Engineer: The target is a DUF448 domain-containing protein from Actinomycetota, possibly just one domain of it: MDRPARIDFLAVIPVRTCIGCRRPAAKPDLVRLVWDTAAGAVRVDRRQVLPGRGCYLHPGCGAAVVKRRAVGRALRRVVDGEQVATLLAAEGLT

The starting nanobody, numbered sequentially along the chain, is: QVQLVESGGGLVQAGGSLRLSCAASGSIPRIFRMGWYRQAPGKQRELVAAITSSGTINYADSVKGRFTLSRDNAKNTVYLQMNSLKPEDTAVYYCNVLTVRPYWGQGTQVTVSS

Structure prediction before any mutation:
Amino acid sequence: MDRPARIDFLAVIPVRTCIGCRRPAAKPDLVRLVWDTAAGAVRVDRRQVLPGRGCYLHPGCGAAVVKRRAVGRALRRVVDGEQVATLLAAEGLT
Amino acid sequence: QVQLVESGGGLVQAGGSLRLSCAASGSIPRIFRMGWYRQAPGKQRELVAAITSSGTINYADSVKGRFTLSRDNAKNTVYLQMNSLKPEDTAVYYCNVLTVRPYWGQGTQVTVSS
């Protein structure tokens, strides 16, 4: 309070929960996954701009996400677990 | 790069049959799913039939018992046998190949006249 108040541009950082470790983090520190309805598949949304239901993980939490089958649960969709595991590995998230 | 070659569409009378084919070629990464979607005018694109790498086949309820999906893994090709066609089957049919990302064909028109 004695310094400039937590100013809107400094104090307003969205927080999301990583689906791998289940800890909160600043949204920019996480990678977003979304359901691509047209393709019936999970996509990585690094710019965090794609429409639809999404979920978030730390870049290093992909192995936990795969083991826990967290993506399908978070997106409320039946997902191909092997496609998700391969996608996360290819994106350097495991 | 994956290239998809679709064939087999056309005009057919109700009750008739058509067979669609889609071959994937080029630098093909691991394929997790192959199949067909369709889009009728004014409607959203919908799954028709798809086969996963494990061999599981999923059909839309509206085509079960009439359409049969089969696969030739050696040629990375899927076939859709469409029997007992109805006017509501009229749509553009799109081949879909899912690697870590989806690939789509340009679509082939199927028109079923009454």

Analyst: All structures and effects on binding here are computed estimates, untested by experiment.

Engineer: The first mutant is L98F, in the binder's CDR3. The starting design has no reliable docking position, so Leu98 has no known partner. What do you predict for target engagement?

Analyst: Probably weaker engagement. The mutant doesn't dock convincingly either, so no contacts explain the drop. The starting design remains the current lead.

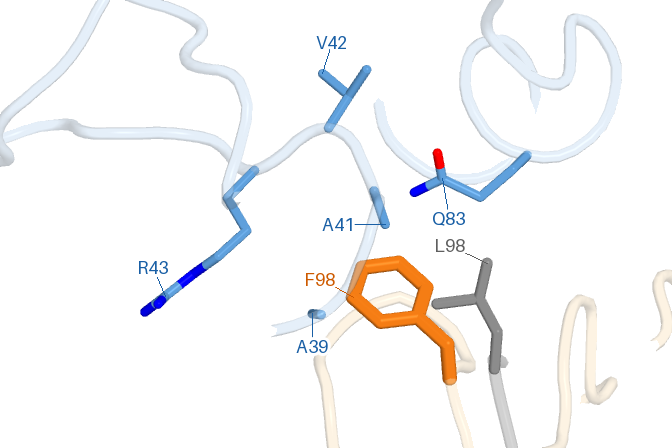
L98F near target Ala39, Ala41, Val42, Arg43 and Gln83, with the old side chain gray, the new one orange and target residues blue. Each close-up shows one of several predicted models, with close polar atoms joined by dashes; the discussion ignores those that don't recur across predictions.

Engineer: Next are R30K in CDR1 and P102Y in CDR3, again at residues with no established contacts. Would this mutant lose grip?

Analyst: No, its predicted grip tightens greatly, and a well-defined complex appears. Lys30 lies against target Glu82 and forms a salt bridge with it. Tyr102 hydrogen-bonds to target Asp36 and rests against Asp36, Ala39 and Ala41.

Tyrosine plausibly suits that patch because its ring can cover small alanines while its hydroxyl serves an acid. The two mutations arrive together, so neither gets sole credit, and both go into the current lead.

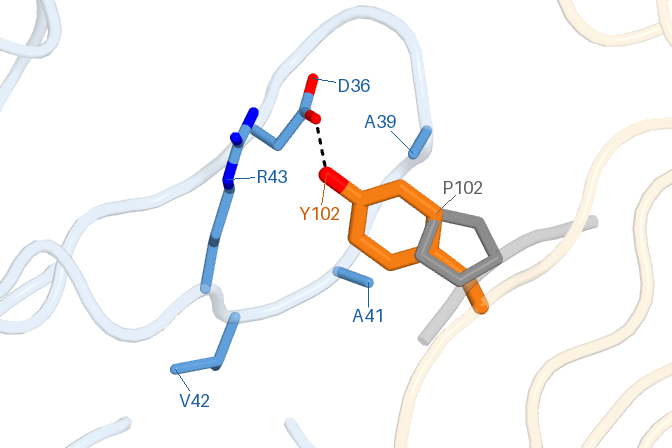
P102Y near target Asp36, Ala39, Ala41, Val42 and Arg43.

Engineer: In CDR3, Arg101 forms a salt bridge with target Glu91. Does binding get worse or better with R101Y?

Analyst: Better, the prediction says. Tyr101 hydrogen-bonds to Glu91 and lies against both it and Leu87 on the target's helix. An exposed salt bridge is often worth little because water competes for both charges, so keeping a polar link while covering a leucine is probably the better trade. R101Y joins R30K and P102Y in the current lead.

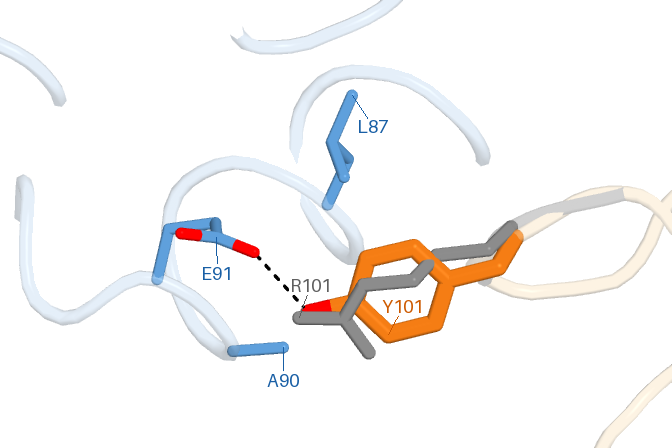
R101Y near target Leu87, Ala90 and Glu91.

Engineer: Leu98 rests against target Gln83, while Tyr102 bonds to Asp36 and covers Ala39 and Ala41. How does L98I with Y102F stack up against the current lead?

Analyst: Far behind in predicted binding. Phe102 keeps the ring contacts and adds target Arg43, but has no hydroxyl for Asp36. Ile98 touches target Ala41 instead of Gln83. Binder Phe32 gains contact with Thr86, but Val100 loses its backbone hydrogen bond to Gln83, and Tyr101 leaves Leu87.

CDR3 seems to sit less well on the helix, though either mutation could be responsible.

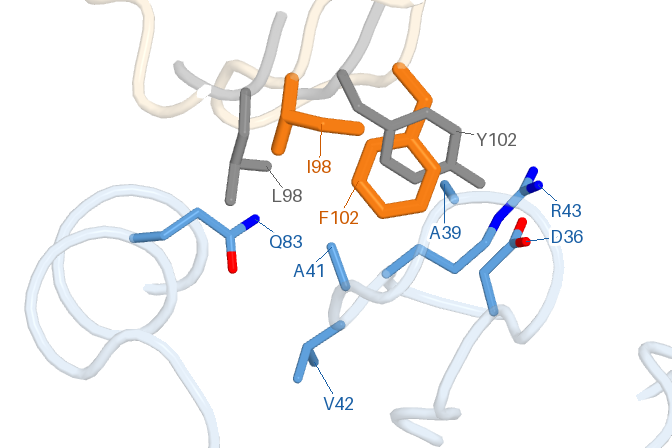
Y102F and L98I near target Asp36, Ala39, Ala41, Arg43 and Gln83.

Engineer: Val100 in CDR3 hydrogen-bonds to target Gln83 through its backbone and nestles against Thr86 and Leu87. Does V100P reduce affinity?

Analyst: Yes, it reduces the predicted affinity. Pro100 keeps those contacts, and binder Phe32 and Tyr101 even gain target Thr86 and Ala90, respectively. However, neighboring Thr99 loses its own backbone hydrogen bond to Gln83. Proline restricts the backbone, which may pull that neighbor out of line at a cost the added contacts don't repay.

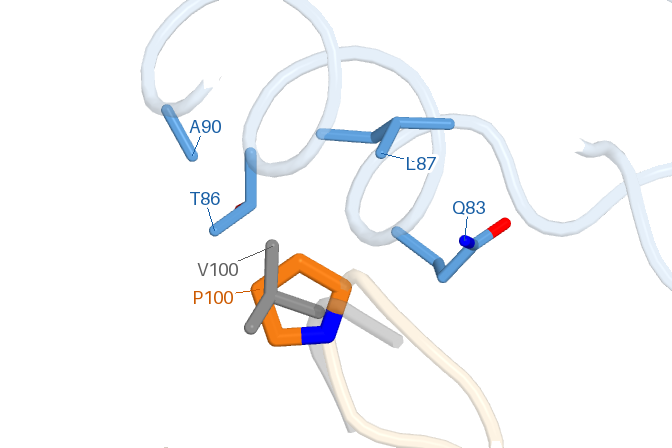
V100P near target Gln83, Thr86, Leu87 and Ala90.

Engineer: Phe32 in CDR1 leans on target Glu82 and Gln83, and Thr99 has that backbone bond to Gln83. Do F32Q and T99A make a weaker binder?

Analyst: Yes, a much weaker one in the model, with no dependable placement on the target. Glutamine lacks the flat ring that lay across those two side chains. Alanine could still make a backbone bond, but threonine's branching may help shape the loop. Their effects can't be separated here.

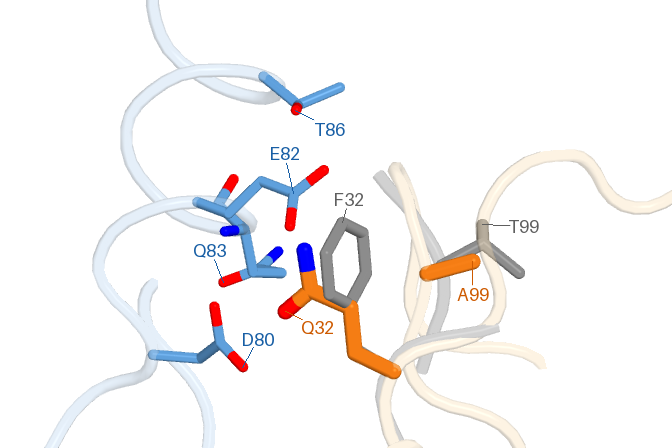
F32Q and T99A, laid onto the earlier design's pose, near target Asp80, Glu82, Gln83 and Thr86.

Engineer: Now L98F is made on the current lead, where Leu98 touches target Gln83. What is the consequence for engagement?

Analyst: Probably much weaker engagement, and the docking becomes uncertain. Phenylalanine is hydrophobic like leucine, but larger and more rigid. Since it also fared worse in the starting design, this position seems to need a particular shape as well as a nonpolar side chain.

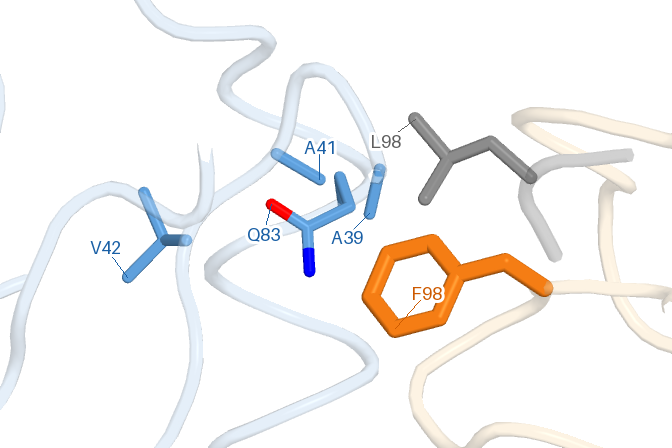
L98F near target Ala39, Ala41, Val42 and Gln83.

Engineer: If F32N alone replaced the ring lying against target Glu82 and Gln83, would the binder lose grip?

Analyst: Yes, its expected grip loosens sharply, and no clear binding position remains. This time position 32 alone accounts for the loss. Glutamate and glutamine have polar tips, but their nonpolar stems can support a ring. Asparagine is probably too short and polar to cover them.

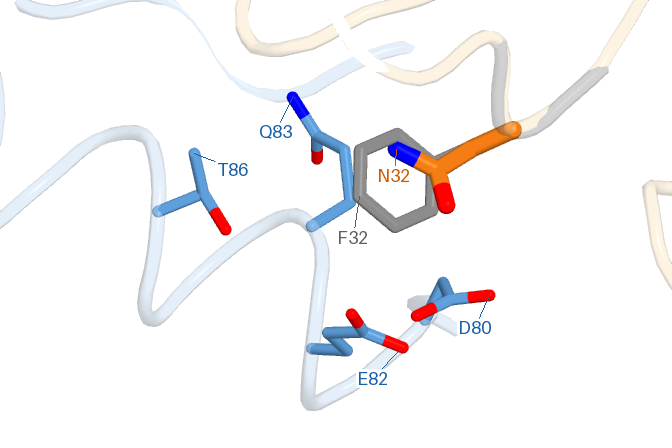
F32N, laid onto the earlier design's pose, near target Asp80, Glu82, Gln83 and Thr86.

Engineer: Leu98 contacts target Gln83, and Tyr101 covers Leu87 and bonds to Glu91. Is binding worse or better with L98I and Y101W?

Analyst: Much worse, most likely, and the modeled complex is no longer trustworthy. Isoleucine branches closer to the backbone than leucine, while tryptophan is bulkier than tyrosine and holds its hydrogen-bond donor elsewhere. Either could spoil the fit. Both mutants containing L98I fare poorly, but each carries a second mutation.

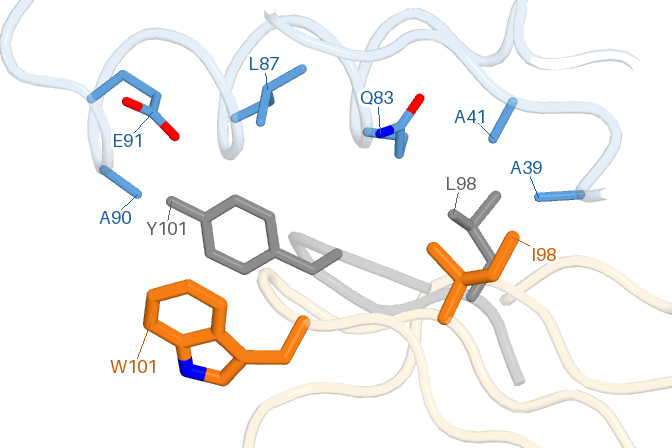
L98I and Y101W near target Ala39, Ala41, Gln83, Leu87, Ala90 and Glu91.

Engineer: Tyr101 bonds to target Glu91 beside Leu87, and Tyr102 to Asp36 beside the alanines. How does Y101F with Y102I compare with the current lead?

Analyst: Its predicted binding falls far behind. Phe101 only grazes Leu87 and Glu91. Ile102 touches target Ala39, Ala41 and Arg43 but loses Asp36, while binder Leu98 gains Ala41. Both hydroxyl bonds to acids are gone, which suggests that nonpolar contact alone is insufficient, though it doesn't tell us which tyrosine matters more.

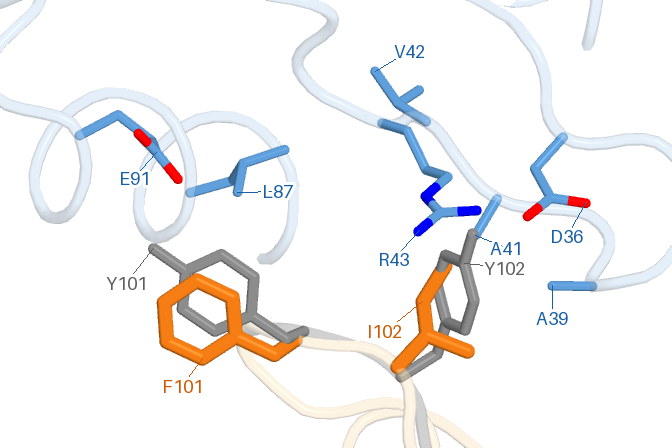
Y102I and Y101F near target Asp36, Ala39, Ala41, Arg43, Leu87 and Glu91.

Engineer: Take the same tyrosines, bonded to target Glu91 and Asp36. Does Y101N with Y102S reduce affinity?

Analyst: Yes, computed affinity drops steeply, and the binder finds no convincing position. Asparagine and serine can donate hydrogen bonds, but they probably can't reach the acids or cover Leu87 and the alanines. Together with the previous mutant, this suggests that the pair contributes both ring surface and polar tips.

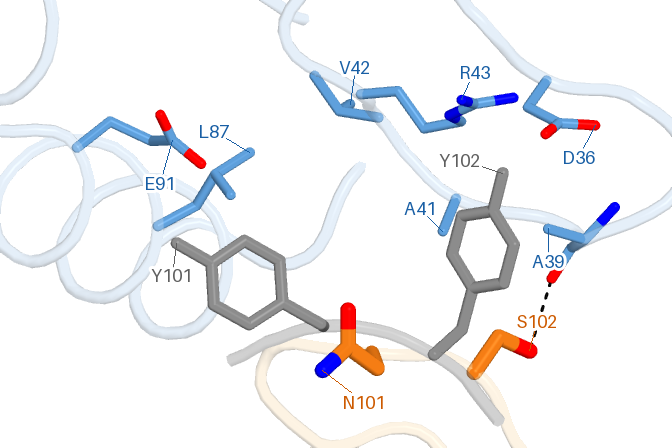
Y102S and Y101N near target Asp36, Ala39, Ala41, Leu87 and Glu91.

Engineer: Phe32 lies against target Glu82 and Gln83, while Asn96 at the base of CDR3 just brushes Ala39. Do F32Y and N96V weaken the binder?

Analyst: Yes, it is predicted to be much weaker, without a reliable docking position. Tyrosine adds a hydroxyl to the ring, and valine replaces a polar side chain that might support CDR3. The earlier contacts don't settle which change is to blame.

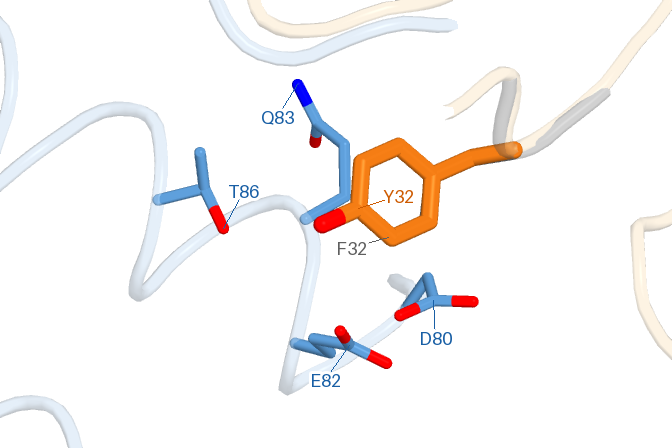
F32Y, laid onto the earlier design's pose, near target Asp80, Glu82, Gln83 and Thr86.

Engineer: Next, F32D replaces the ring on target Glu82 and Gln83, and S53V changes a CDR2 serine that only skims Asp80. What happens to engagement?

Analyst: It probably weakens greatly, and the placement is again uncertain. Aspartate removes the ring and would bring negative charge near target Glu82 and Asp80, while valine offers Asp80 no polar partner. Losing the ring fits the F32N result, but S53V may contribute too.

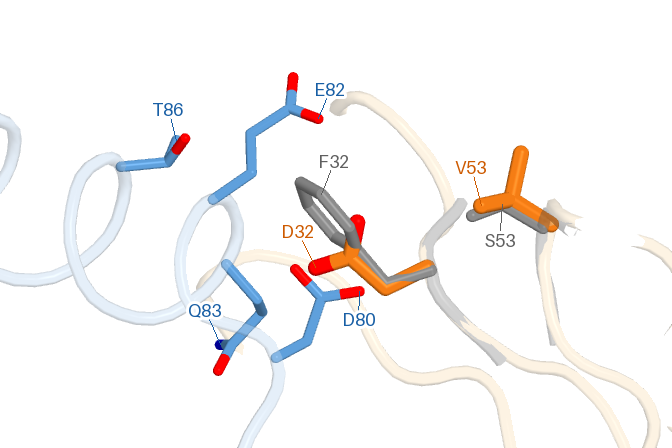
F32D and S53V, laid onto the earlier design's pose, near target Asp80, Glu82, Gln83 and Thr86.

Engineer: Tyr101 and Tyr102 bond to target Glu91 and Asp36 and cover the nonpolar residues nearby. Would Y101R with Y102E lose grip?

Analyst: Yes, the modeled grip loosens drastically, leaving no credible complex. Arginine at 101 was weaker than tyrosine earlier, but still allowed docking. That points to Glu102 as the likely further problem, since it would put a negative charge beside Asp36 and remove the ring from the alanines.

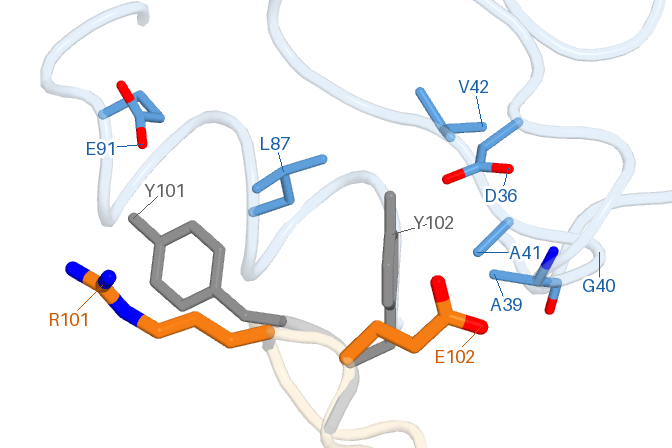
Y102E and Y101R, laid onto the earlier design's pose, near target Asp36, Ala39, Ala41, Leu87 and Glu91.

Engineer: Now F32Y alone, where Phe32 contacts target Glu82 and Gln83. Is binding worse or better?

Analyst: Worse, most likely. Tyr32 keeps both contacts and adds a hydrogen bond to target Thr86, so the contacts don't explain the decline. Perhaps taking the hydroxyl out of water costs more than the bond returns.

The loss is milder than with F32N, supporting the value of a ring. It is also milder than with F32Y plus N96V, suggesting that N96V did harm of its own there.

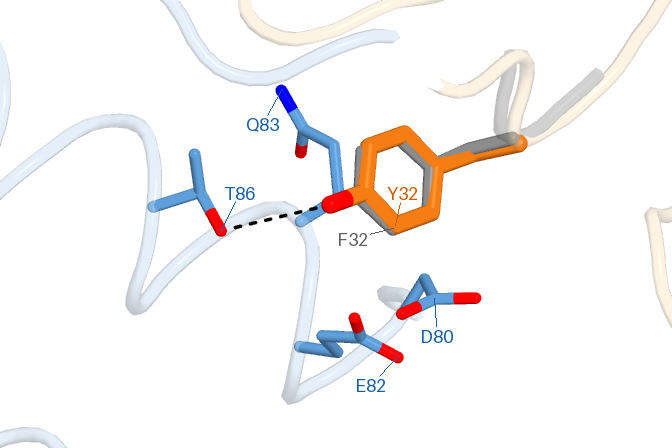
F32Y near target Asp80, Glu82, Gln83 and Thr86.

Engineer: Val100 sits against target Thr86 and Leu87, with its backbone bonded to Gln83. How does V100L stack up against the current lead?

Analyst: Far behind in predicted binding, with no settled position on the target. Leucine reaches farther than valine and may crowd the helix. Compact proline kept the local contacts and cost less, which is consistent with a tight space.

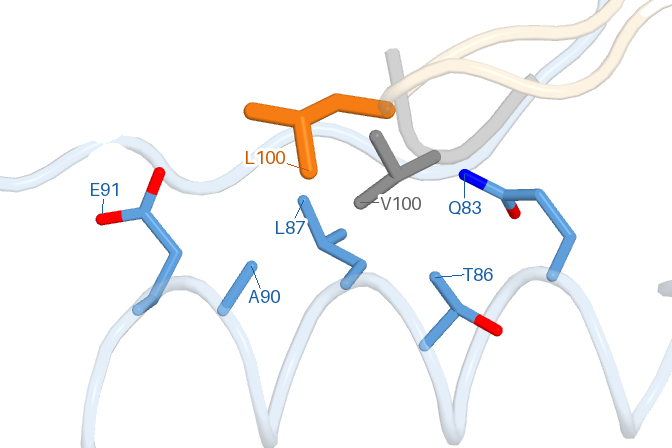
V100L near target Gln83, Thr86, Leu87, Ala90 and Glu91.

Engineer: Which design comes out best overall?

Analyst: The one carrying R30K, R101Y and P102Y. It has a well-defined modeled interface and is predicted to bind far better than the starting design.

Its sequence is: QVQLVESGGGLVQAGGSLRLSCAASGSIPKIFRMGWYRQAPGKQRELVAAITSSGTINYADSVKGRFTLSRDNAKNTVYLQMNSLKPEDTAVYYCNVLTVYYYWGQGTQVTVSS

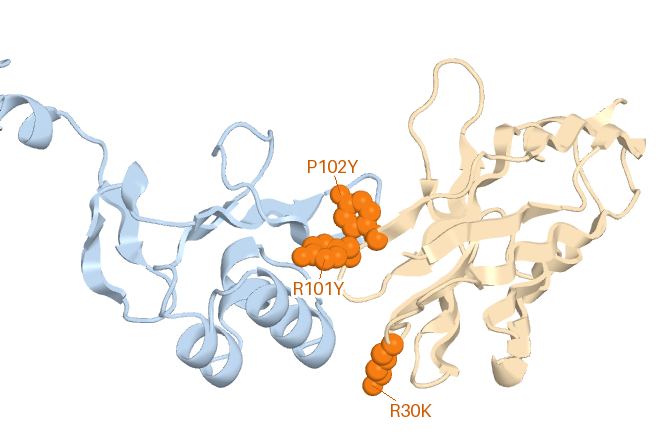
The final complex, with the target pale blue, the binder pale orange and the side chains that differ from the start as orange spheres.

Engineer: What does this target want from a binder?

Analyst: The predictions favor tyrosines at binder positions 101 and 102, each pairing a ring for nonpolar surface with a hydroxyl for an acid. Tyr101 serves target Leu87 and Glu91, and Tyr102 serves Ala39, Ala41 and Asp36.

Along the target's helix, they favor Phe32 against Glu82 and Gln83, Leu98 against Gln83, and a compact Val100 against Thr86 and Leu87. The binder's backbone at 99 and 100 should be free to hydrogen-bond to Gln83. Lys30 supplies a positive charge for Glu82, though its benefit is never isolated.

At the target's loop and adjoining strand, binder Arg33 bonds to the backbone of Ala39 and Gly40. In the binder's framework, Tyr37 bonds to the backbone of Ala39, and Trp104 rests against Ala38 and Ala39. These three binder positions are never varied.

The predictions argue against a bulky ring at 98, leucine or proline at 100, and small polar residues or even tyrosine at 32. Less directly, they disfavor stripping the two tyrosines of their rings or hydroxyls, and placing acids near this target's own acidic residues.